# Side-chain changes in a nanobody designed against a DUF4298 domain-containing protein

Target, a DUF4298 domain-containing protein: MSIPERIKKIEKMEKILDEHNLRLGRLKKALDEFKQHQKEYSELKDYYLKGEYLRDVESFDKGEFPTDLKCGVLSEDAVFNLIGDNFNMAVEMLEVATAIIKAH

Starting nanobody, numbered sequentially along the chain: QVQLVESGGGLVQPGGSLRLSCVASGFTISSYIVNWFRQAPGKEREFVAGVFSSFSLTYYADSVKGRFTVSRDDAKNTVYLQMNSLKPEDTGVYYCKRWGRDRGDSLWGQGTQVTVSS

The two are predicted to dock like this:
């Protein structure tokens, strides 16, 4: 390869390096924040599954809470869907990690 | 006719085991969240264990973790509660409850008595 061709390839490789480093940094930050929030997510999951949610829905239906209370958590499907979405995200993380390892 | 029927209760000595069954009729049990609750005399009904239908997620009250196991047999349309290392504090009427996304999904069984005493 000529020197000009080698320079072009070096510049392309430098851009790929820079872009991949940027993406790794963003992913690490997002992953750390997601990991840190899993304890709070587990509290919400337990609230939903272990009886408190159903009790509070009954009280809501009886008008026992202020009418201006922000309570989307008591909707029929918000937490149900979040439990599924959290699990499916874990599946996607495994699929991506497996692909990276297999290509190594 | 939509119903849940619990069975398998009885009298057992401390340290013993029982397996409760919750048999569903008129609907497919795997489409629902199913919880076991129990009620001791003079006390409120309390959560024991459950299974989340879509992801085979099982979950337990702290007081029964490691001793009780919930499972589901879709072919028999049945949820089980295996209770090991039973204590007098486990005495009560055990109910299964289905529930899900809609309010109309909620349904209680009739209960089965579990008595743990020497």
């Amino acid at each position: 390869m000529s020197i000009p061709e080698r320079i072009k390839k070096i510049e392309k490789m430098e851009k790929i390096l820079d872009e991949h480093n940027l993406r790794l940094g963003r992913l690490k930050k997002a992953l750390d924040e997601f990991k840190q929030h899993q304890k709070e997510y587990s509290e919400l999951k337990d609230y939903y599954l272990k009886g408190e949610y159903l009790r509070d829905v009954e009280s809501f239906d009886k008008g026992e809470f202020p009418t201006d209370l922000k309570c989307g958590v008591l909707s029929e499907d918000a937490v149900f869907n979040l439990i599924g979405d959290n699990f499916n995200m874990a599946v996607e993380m495994l699929e991506v990690a497996t692909a990276i390892i297999k290509a190594h | 006719q939509v119903q849940l029927v619990e069975s398998g209760g009885g009298l057992v000595q401390p340290g013993g085991s029982l397996r409760l069954s919750c048999v569903a009729s008129g609907f497919t049990i795997s489409s629902y969240i199913v919880n076991w609750f129990r009620q001791a005399p003079g006390k409120e009904r309390e959560f024991v264990a459950g299974v989340f239908s879509s992801f085979s997620l099982t979950y337990y009250a702290d007081s029964v973790k490691g001793r009780f196991t919930v499972s589901r047999d879709d072919a028999k349309n049945t949820v089980y509660l295996q209770m090991n290392s039973l204590k007098p504090e486990d005495t009560g009427v055990y109910y299964c409850k289905r529930w899900g996304r809609d309010r109309g999904d909620s349904l209680w069984g009739q209960g089965t008595q579990v008595t743990v005493s020497s």

All structures and binding effects described here came from computation, not experiment.

## 1. Y59D

Y59D replaced a CDR2 tyrosine that lay against target L49 and K50. The variant came out behind the starting design in the prediction and could not be placed reliably on the target. Aspartate could in principle pair with the lysine, but it was probably too short and polar to replace the ring.

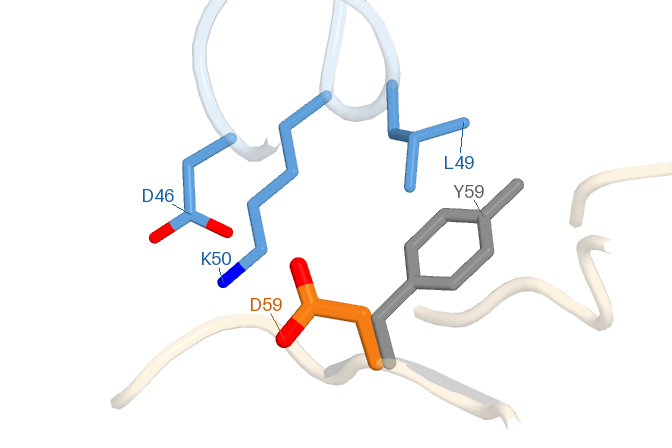
Y59D overlaid on the earlier pose, with the old side chain gray, the new one orange and target D46, L49 and K50 blue. Each close-up shows one of several predicted models, with close polar atoms joined by dashes; the text goes by what most predictions agree on, which may be fewer bonds.

## 2. F52N/L57E/G100A

Binder F52 in CDR2 contacted the hydrophobic target residues L49, F80 and I83. Nearby L57 grazed target K45 and L49, and G100 in CDR3 grazed target Y48. The combination gave a predicted loss, with no dependable binding geometry. Polar groups beside a hydrophobic patch were a plausible cause, although the three changes were not separated.

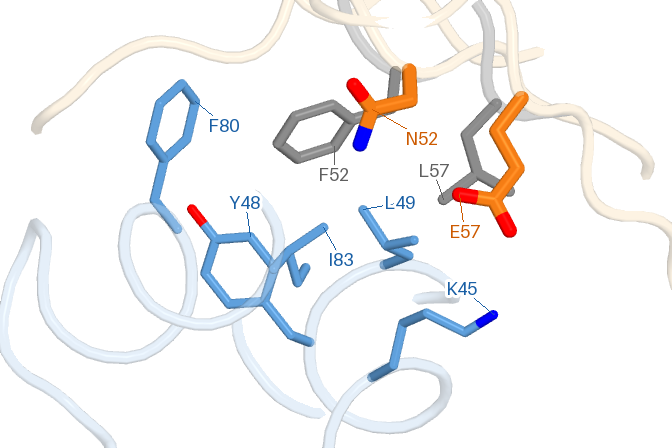
F52N and L57E overlaid on the earlier pose, near target K45, L49, F80 and I83.

## 3. F52W

F52W enlarged the aromatic ring facing target L49, F80 and I83. It came out ahead in the prediction and became the current lead. Tryptophan kept the same partners, and binder R103 gained a backbone hydrogen bond to target E76. The broader indole probably covered the hydrophobic patch more fully.

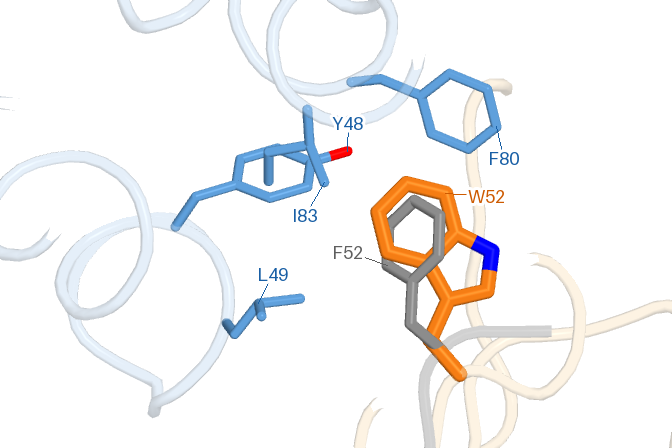
F52W beside target Y48, L49, F80 and I83.

## 4. L57F

L57F put a ring where leucine had lightly brushed target K45, L49 and I83. The result was a predicted loss against the current lead. F57 settled against target L49, but the backbone hydrogen bond from binder R103 to target E76 disappeared. The added bulk may have disturbed the fit elsewhere.

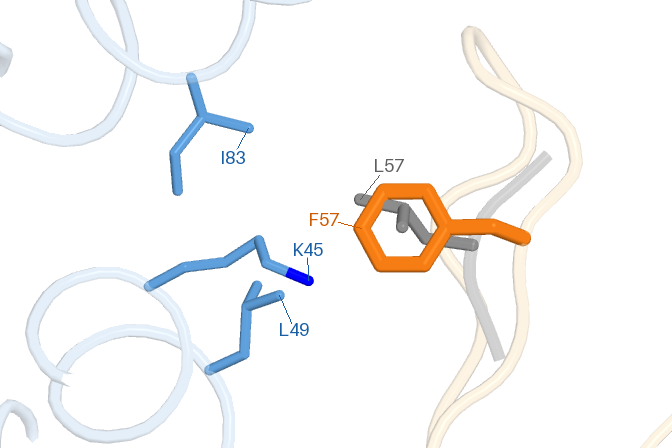
L57F beside target K45, L49 and I83.

## 5. N35Y/F55L/R101M

Binder N35 in CDR1 hydrogen-bonded to the backbone of target L49, and F55 in CDR2 rested on target G84 and F87. Binder R101 in CDR3 lay against target D77 and F80, forming a salt bridge with D77. The variant came out far behind in the prediction, and its placement was uncertain. It altered a hydrogen-bonding group, a ring and a charge at once, so no single cause could be assigned.

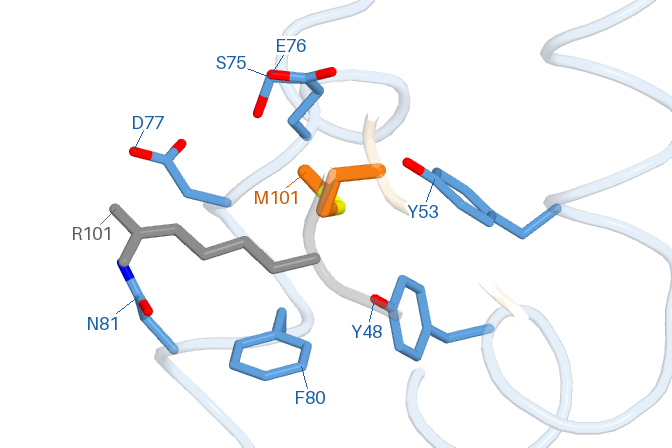
R101M overlaid on the earlier pose, near target E76, D77, F80 and N81.

## 6. Y59R

Y59R introduced a long, positive side chain in place of the tyrosine against target L49 and K50. A large predicted loss followed, with no reliable model of the complex. Removing the ring probably mattered, and repulsion from target K45 and K50 may have added to the cost.

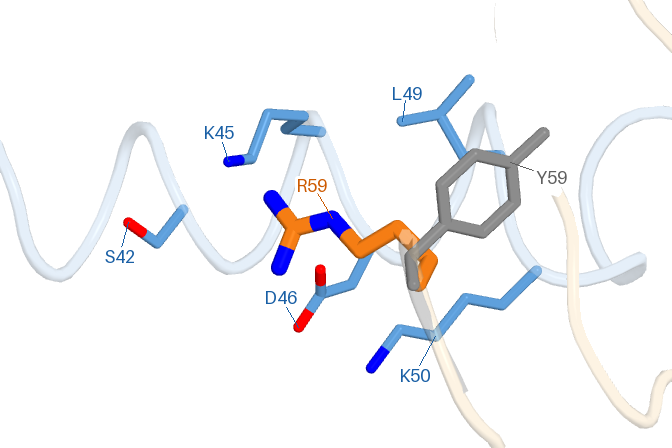
Y59R overlaid on the earlier pose, near target K45, D46, L49 and K50.

## 7. F55Y

F55Y added a hydroxyl to the ring resting on target G84 and F87. It gave a predicted gain and was carried forward with W52. Y55 contacted the same residues, so the contacts did not explain the gain. Either ring could plausibly lie close to the target helix at G84, since glycine has no side chain to obstruct it.

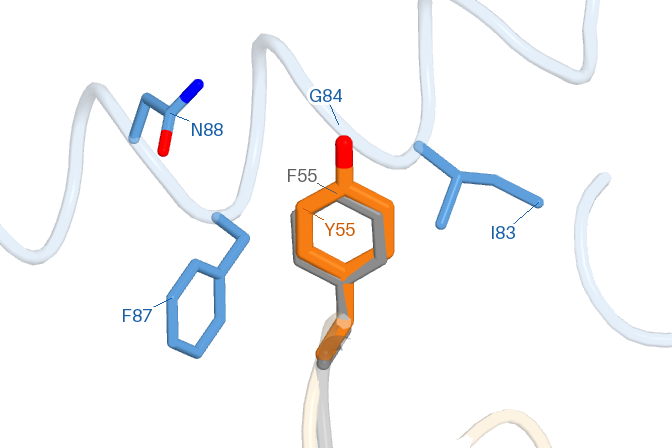
F55Y beside target I83, G84, F87 and N88.

## 8. Y55R/W99L/R103N

Binder Y55 covered target G84 and F87, while W99 in CDR3 contacted target Y48, L49, Y53 and L54. Binder R103 formed a salt bridge with target D61 and a backbone hydrogen bond to E76. Changing all three left the variant far behind in the prediction, without a trustworthy pose. Both aromatic side chains and a complementary charge were gone, and any of these could have contributed.

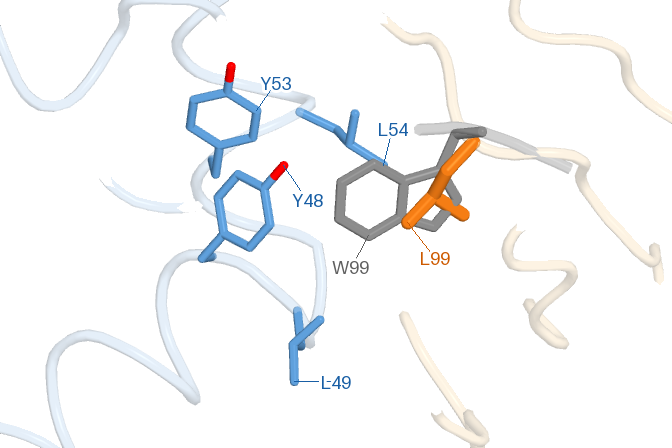
W99L overlaid on the earlier pose, near target Y48, L49, Y53 and L54.

## 9. W99M

W99M exchanged the tryptophan against target Y48, L49, Y53 and L54 for a flexible hydrophobic chain. The predicted loss was large, and the binder's position was poorly defined. Hydrophobicity alone was evidently insufficient: this site probably needed the size and rigid, flat face of the indole.

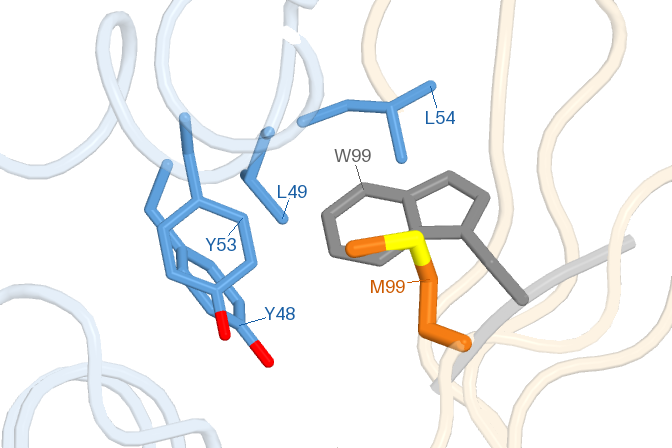
W99M beside target Y48, L49, Y53 and L54.

## 10. Y55Q/L57Y/Y59F

These changes all fell in CDR2, where Y55 contacted target G84 and F87, L57 grazed target K45, L49 and I83, and Y59 met target L49 and K50. The variant came out far behind in the prediction and yielded no credible arrangement on the target. Losing the ring at binder position 55 was one possible cause, but added bulk at 57 and the missing hydroxyl at 59 could not be excluded.

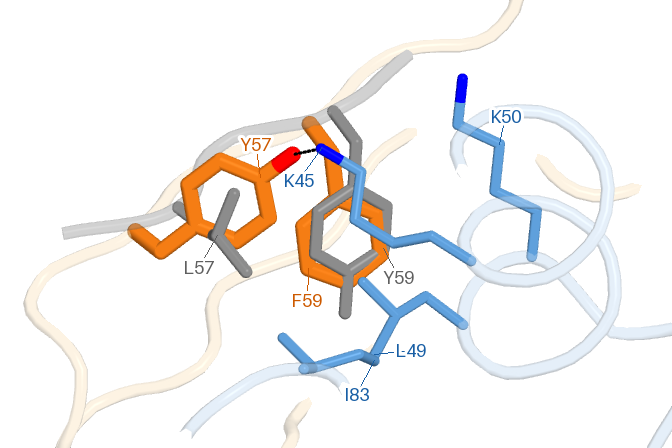
Y59F and L57Y beside target K45, L49, K50 and I83.

## 11. S53A/D102H/G104S

Binder S53 in CDR2 and G104 in CDR3 had no persistent contact with the target, while binder D102 sat close to target E76, another negative residue. The variant came out ahead in the prediction, and all three changes joined W52 and Y55 in the current lead.

H102 hydrogen-bonded to target E76, whereas A53 and S104 still made no lasting contact. Binder L57 also closed onto target L49, and binder R103 lay more snugly against target D61. Exchanging repulsion for a hydrogen bond was a likely explanation, although D102H was never tested alone.

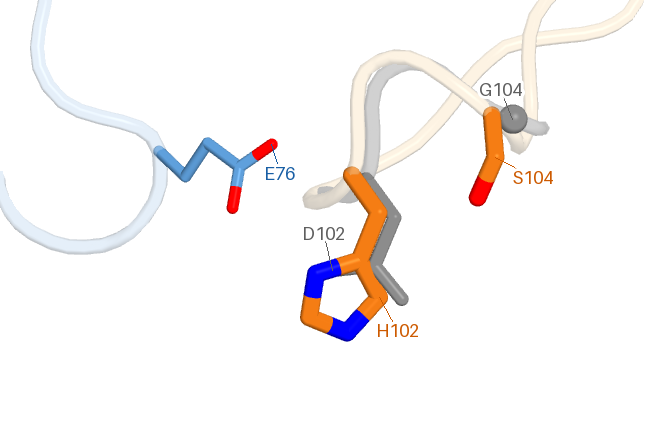
D102H and G104S shown with target E76.

## 12. N35F/Y55Q/G100S

Binder N35 hydrogen-bonded to the backbone of target L49, Y55 rested on target G84 and F87, and G100 lightly touched target Y48. Replacing them produced a large predicted loss and an unresolved binding mode. Phenylalanine's side chain could not make asparagine's hydrogen bond, and glutamine offered no ring, but their separate effects were unknown.

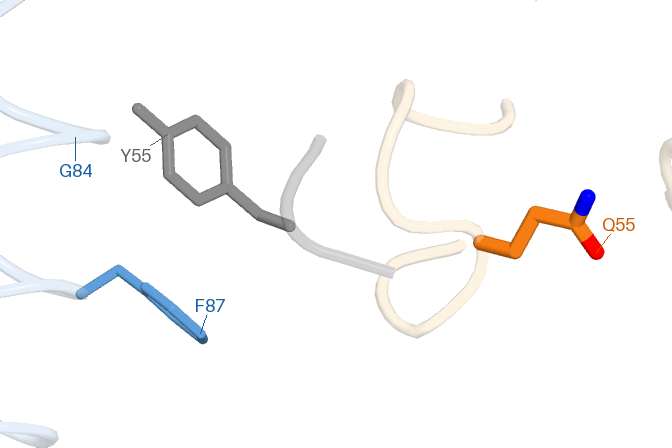
Y55Q overlaid on the earlier pose, near target G84 and F87.

## 13. W99E

W99E placed an acid where tryptophan had contacted target Y48, L49, Y53 and L54. It came out far behind in the prediction. E99 found no stable partner, binder N35 lost its hydrogen bond to target L49, and binder F37 and L57 lost contact with target G51 and L49, respectively. Together with W99M, this suggested that the tryptophan anchored the surrounding interface.

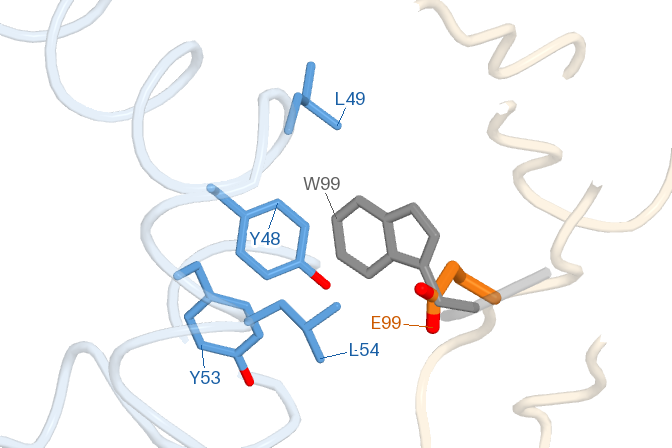
W99E beside target Y48, L49, Y53 and L54.

## 14. Y59E

Y59E replaced the tyrosine against target L49 and K50 with an acid longer than aspartate. The outcome was a large predicted loss. E59 kept both contacts and formed salt bridges with target K45 and K50, but it also approached the negative target D46.

Binder I33, L57 and R101 gained contacts with target L49, K45 and N81, respectively, while F37, L57 and K97 lost theirs with target G51, L49 and L54. The salt bridges apparently could not compensate for the missing tyrosine and the rearranged interface.

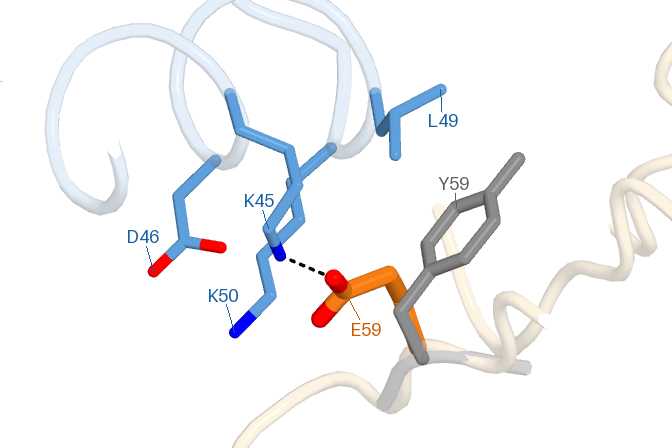
Y59E beside target K45, D46, L49 and K50.

## 15. W52M

W52M substituted a slimmer hydrophobic chain for the indole against target L49, F80 and I83. The variant came out behind in the prediction. M52 reached target F80 and I83 but not L49. Binder R101 also lay less closely against target E76 and D77, and R103 lost its backbone hydrogen bond to E76. Methionine probably lacked the breadth to span the patch.

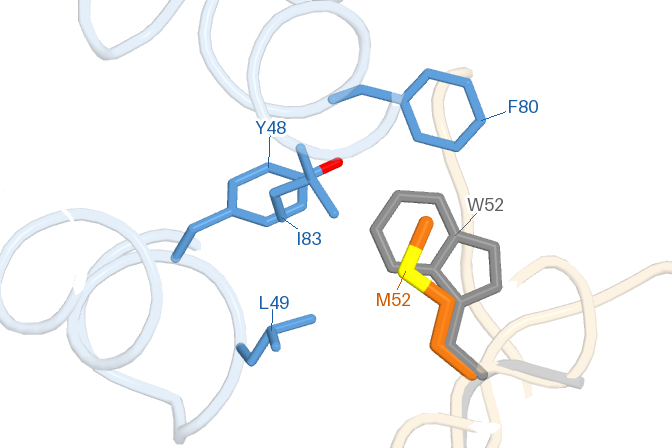
W52M beside target Y48, L49, F80 and I83.

## 16. W52V/G100I/R101M

Binder W52 contacted target L49, F80 and I83, and G100 grazed target Y48. Binder R101 lay along target E76, D77 and F80, with a salt bridge to D77. The combination gave a predicted loss.

The nanobody shifted on the target: V52 only skimmed target L49 and F80, and I100 made no lasting contact. M101 kept the arginine's neighbors and gained a backbone hydrogen bond to target Y53, but could not form the salt bridge. Binder I33 and Y55 picked up target F80, while Y55 left target F87. The smaller residue at 52 and the missing charge were both plausible causes.

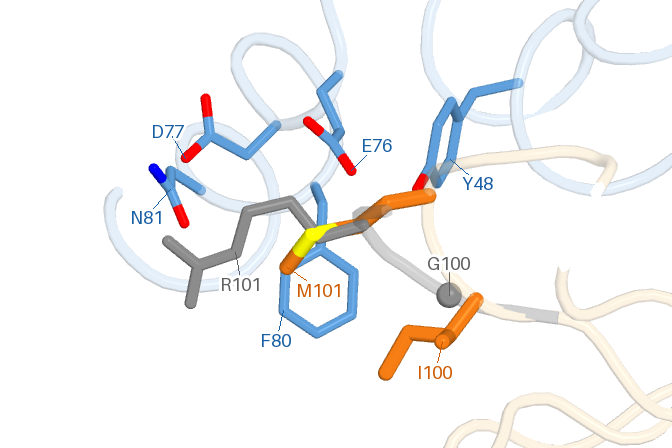
R101M and G100I shown with target Y48, E76, D77 and F80.

## 17. Y59M

Y59M put an uncharged, flexible chain in place of the tyrosine against target L49 and K50. It came out far behind in the prediction. M59 retained both partners, and binder I33 and L57 gained contacts with target L49 and K45, respectively, so the contacts did not account for the loss. Since acidic, basic and hydrophobic replacements all fared poorly, the tyrosine's particular shape and chemistry probably mattered.

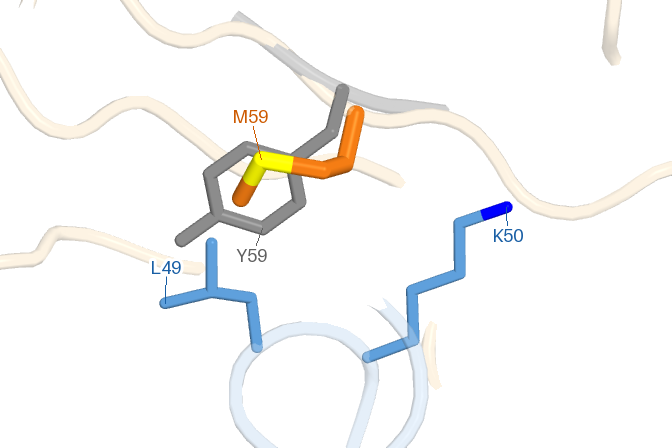
Y59M beside target L49 and K50.

## 18. L57F

L57F was applied to the current lead, in which leucine now lay firmly against target L49. The variant came out about level in the prediction and was not kept. F57 contacted target K45, I83 and F87 instead, and binder W52 gained target Y48. The same change had given a predicted loss in variant 4, suggesting that its effect depended on the rest of the binder.

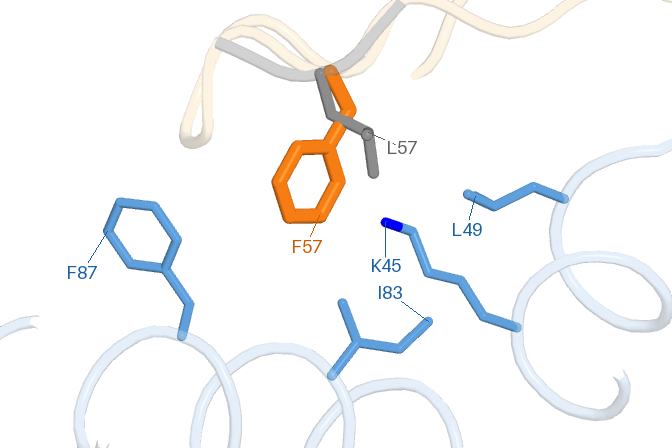
L57F beside target K45, L49, I83 and F87.

## 19. W52F

W52F restored the original phenylalanine where tryptophan contacted target L49, F80 and I83. The reversal gave a predicted loss. F52 kept target F80 and I83 but lost L49, while binder I33 gained target F80. In agreement with variants 3 and 15, the larger ring appeared to span this patch best.

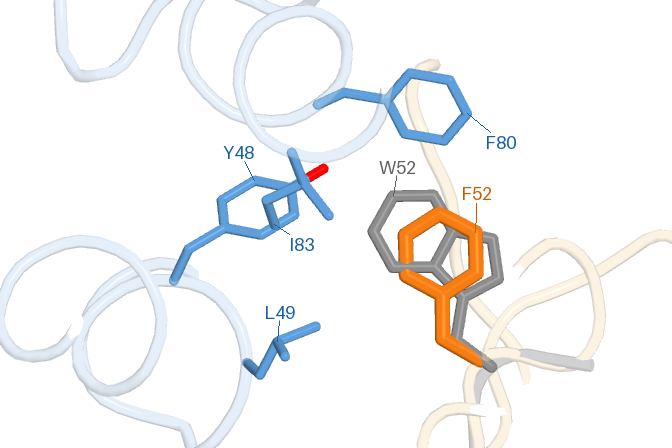
W52F beside target Y48, L49, F80 and I83.

## Final design and interface preferences

The best design was variant 11, which carried F52W/S53A/F55Y/D102H/G104S. It came out far ahead of the starting nanobody in the prediction, although its modelled interface was only moderately confident.

Final nanobody: QVQLVESGGGLVQPGGSLRLSCVASGFTISSYIVNWFRQAPGKEREFVAGVWASYSLTYYADSVKGRFTVSRDDAKNTVYLQMNSLKPEDTGVYYCKRWGRHRSDSLWGQGTQVTVSS

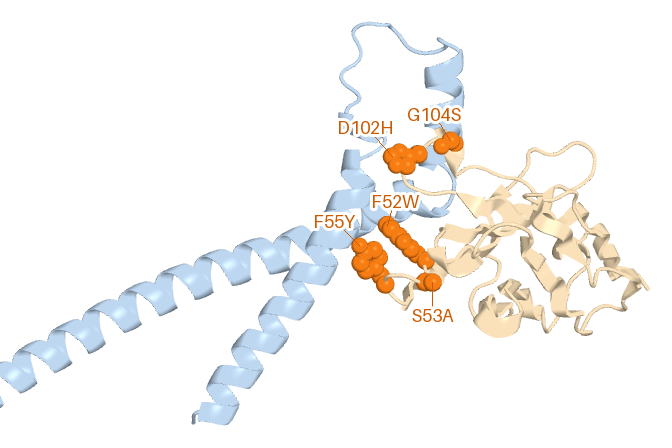
The final complex, with the target pale blue, the binder pale orange and side chains that differ from the start as orange spheres.

The predictions favored large aromatic side chains against the target's hydrophobic helical surface. Binder W99 met target Y48, L49, Y53 and L54, and W52 spanned target L49, F80 and I83. Binder Y59 lay against target L49 and K50, and Y55 covered target G84 and F87. At binder position 57, phenylalanine offered no predicted advantage over leucine.

The favored design also presented hydrogen-bond donors and positive charges to the target's acidic residues: binder R101 paired with target D77, H102 with E76, and R103 with D61 and E76. Binder N35 hydrogen-bonded to the backbone of target L49. The evidence for these polar positions was weaker, because they were changed only in combinations.

The predictions argued against smaller or more flexible residues at binder positions 52 and 99, against trading Y59 for a charged or aliphatic residue, and, more tentatively, against an acid beside target E76. At position 59, even new salt bridges did not make up for the tyrosine.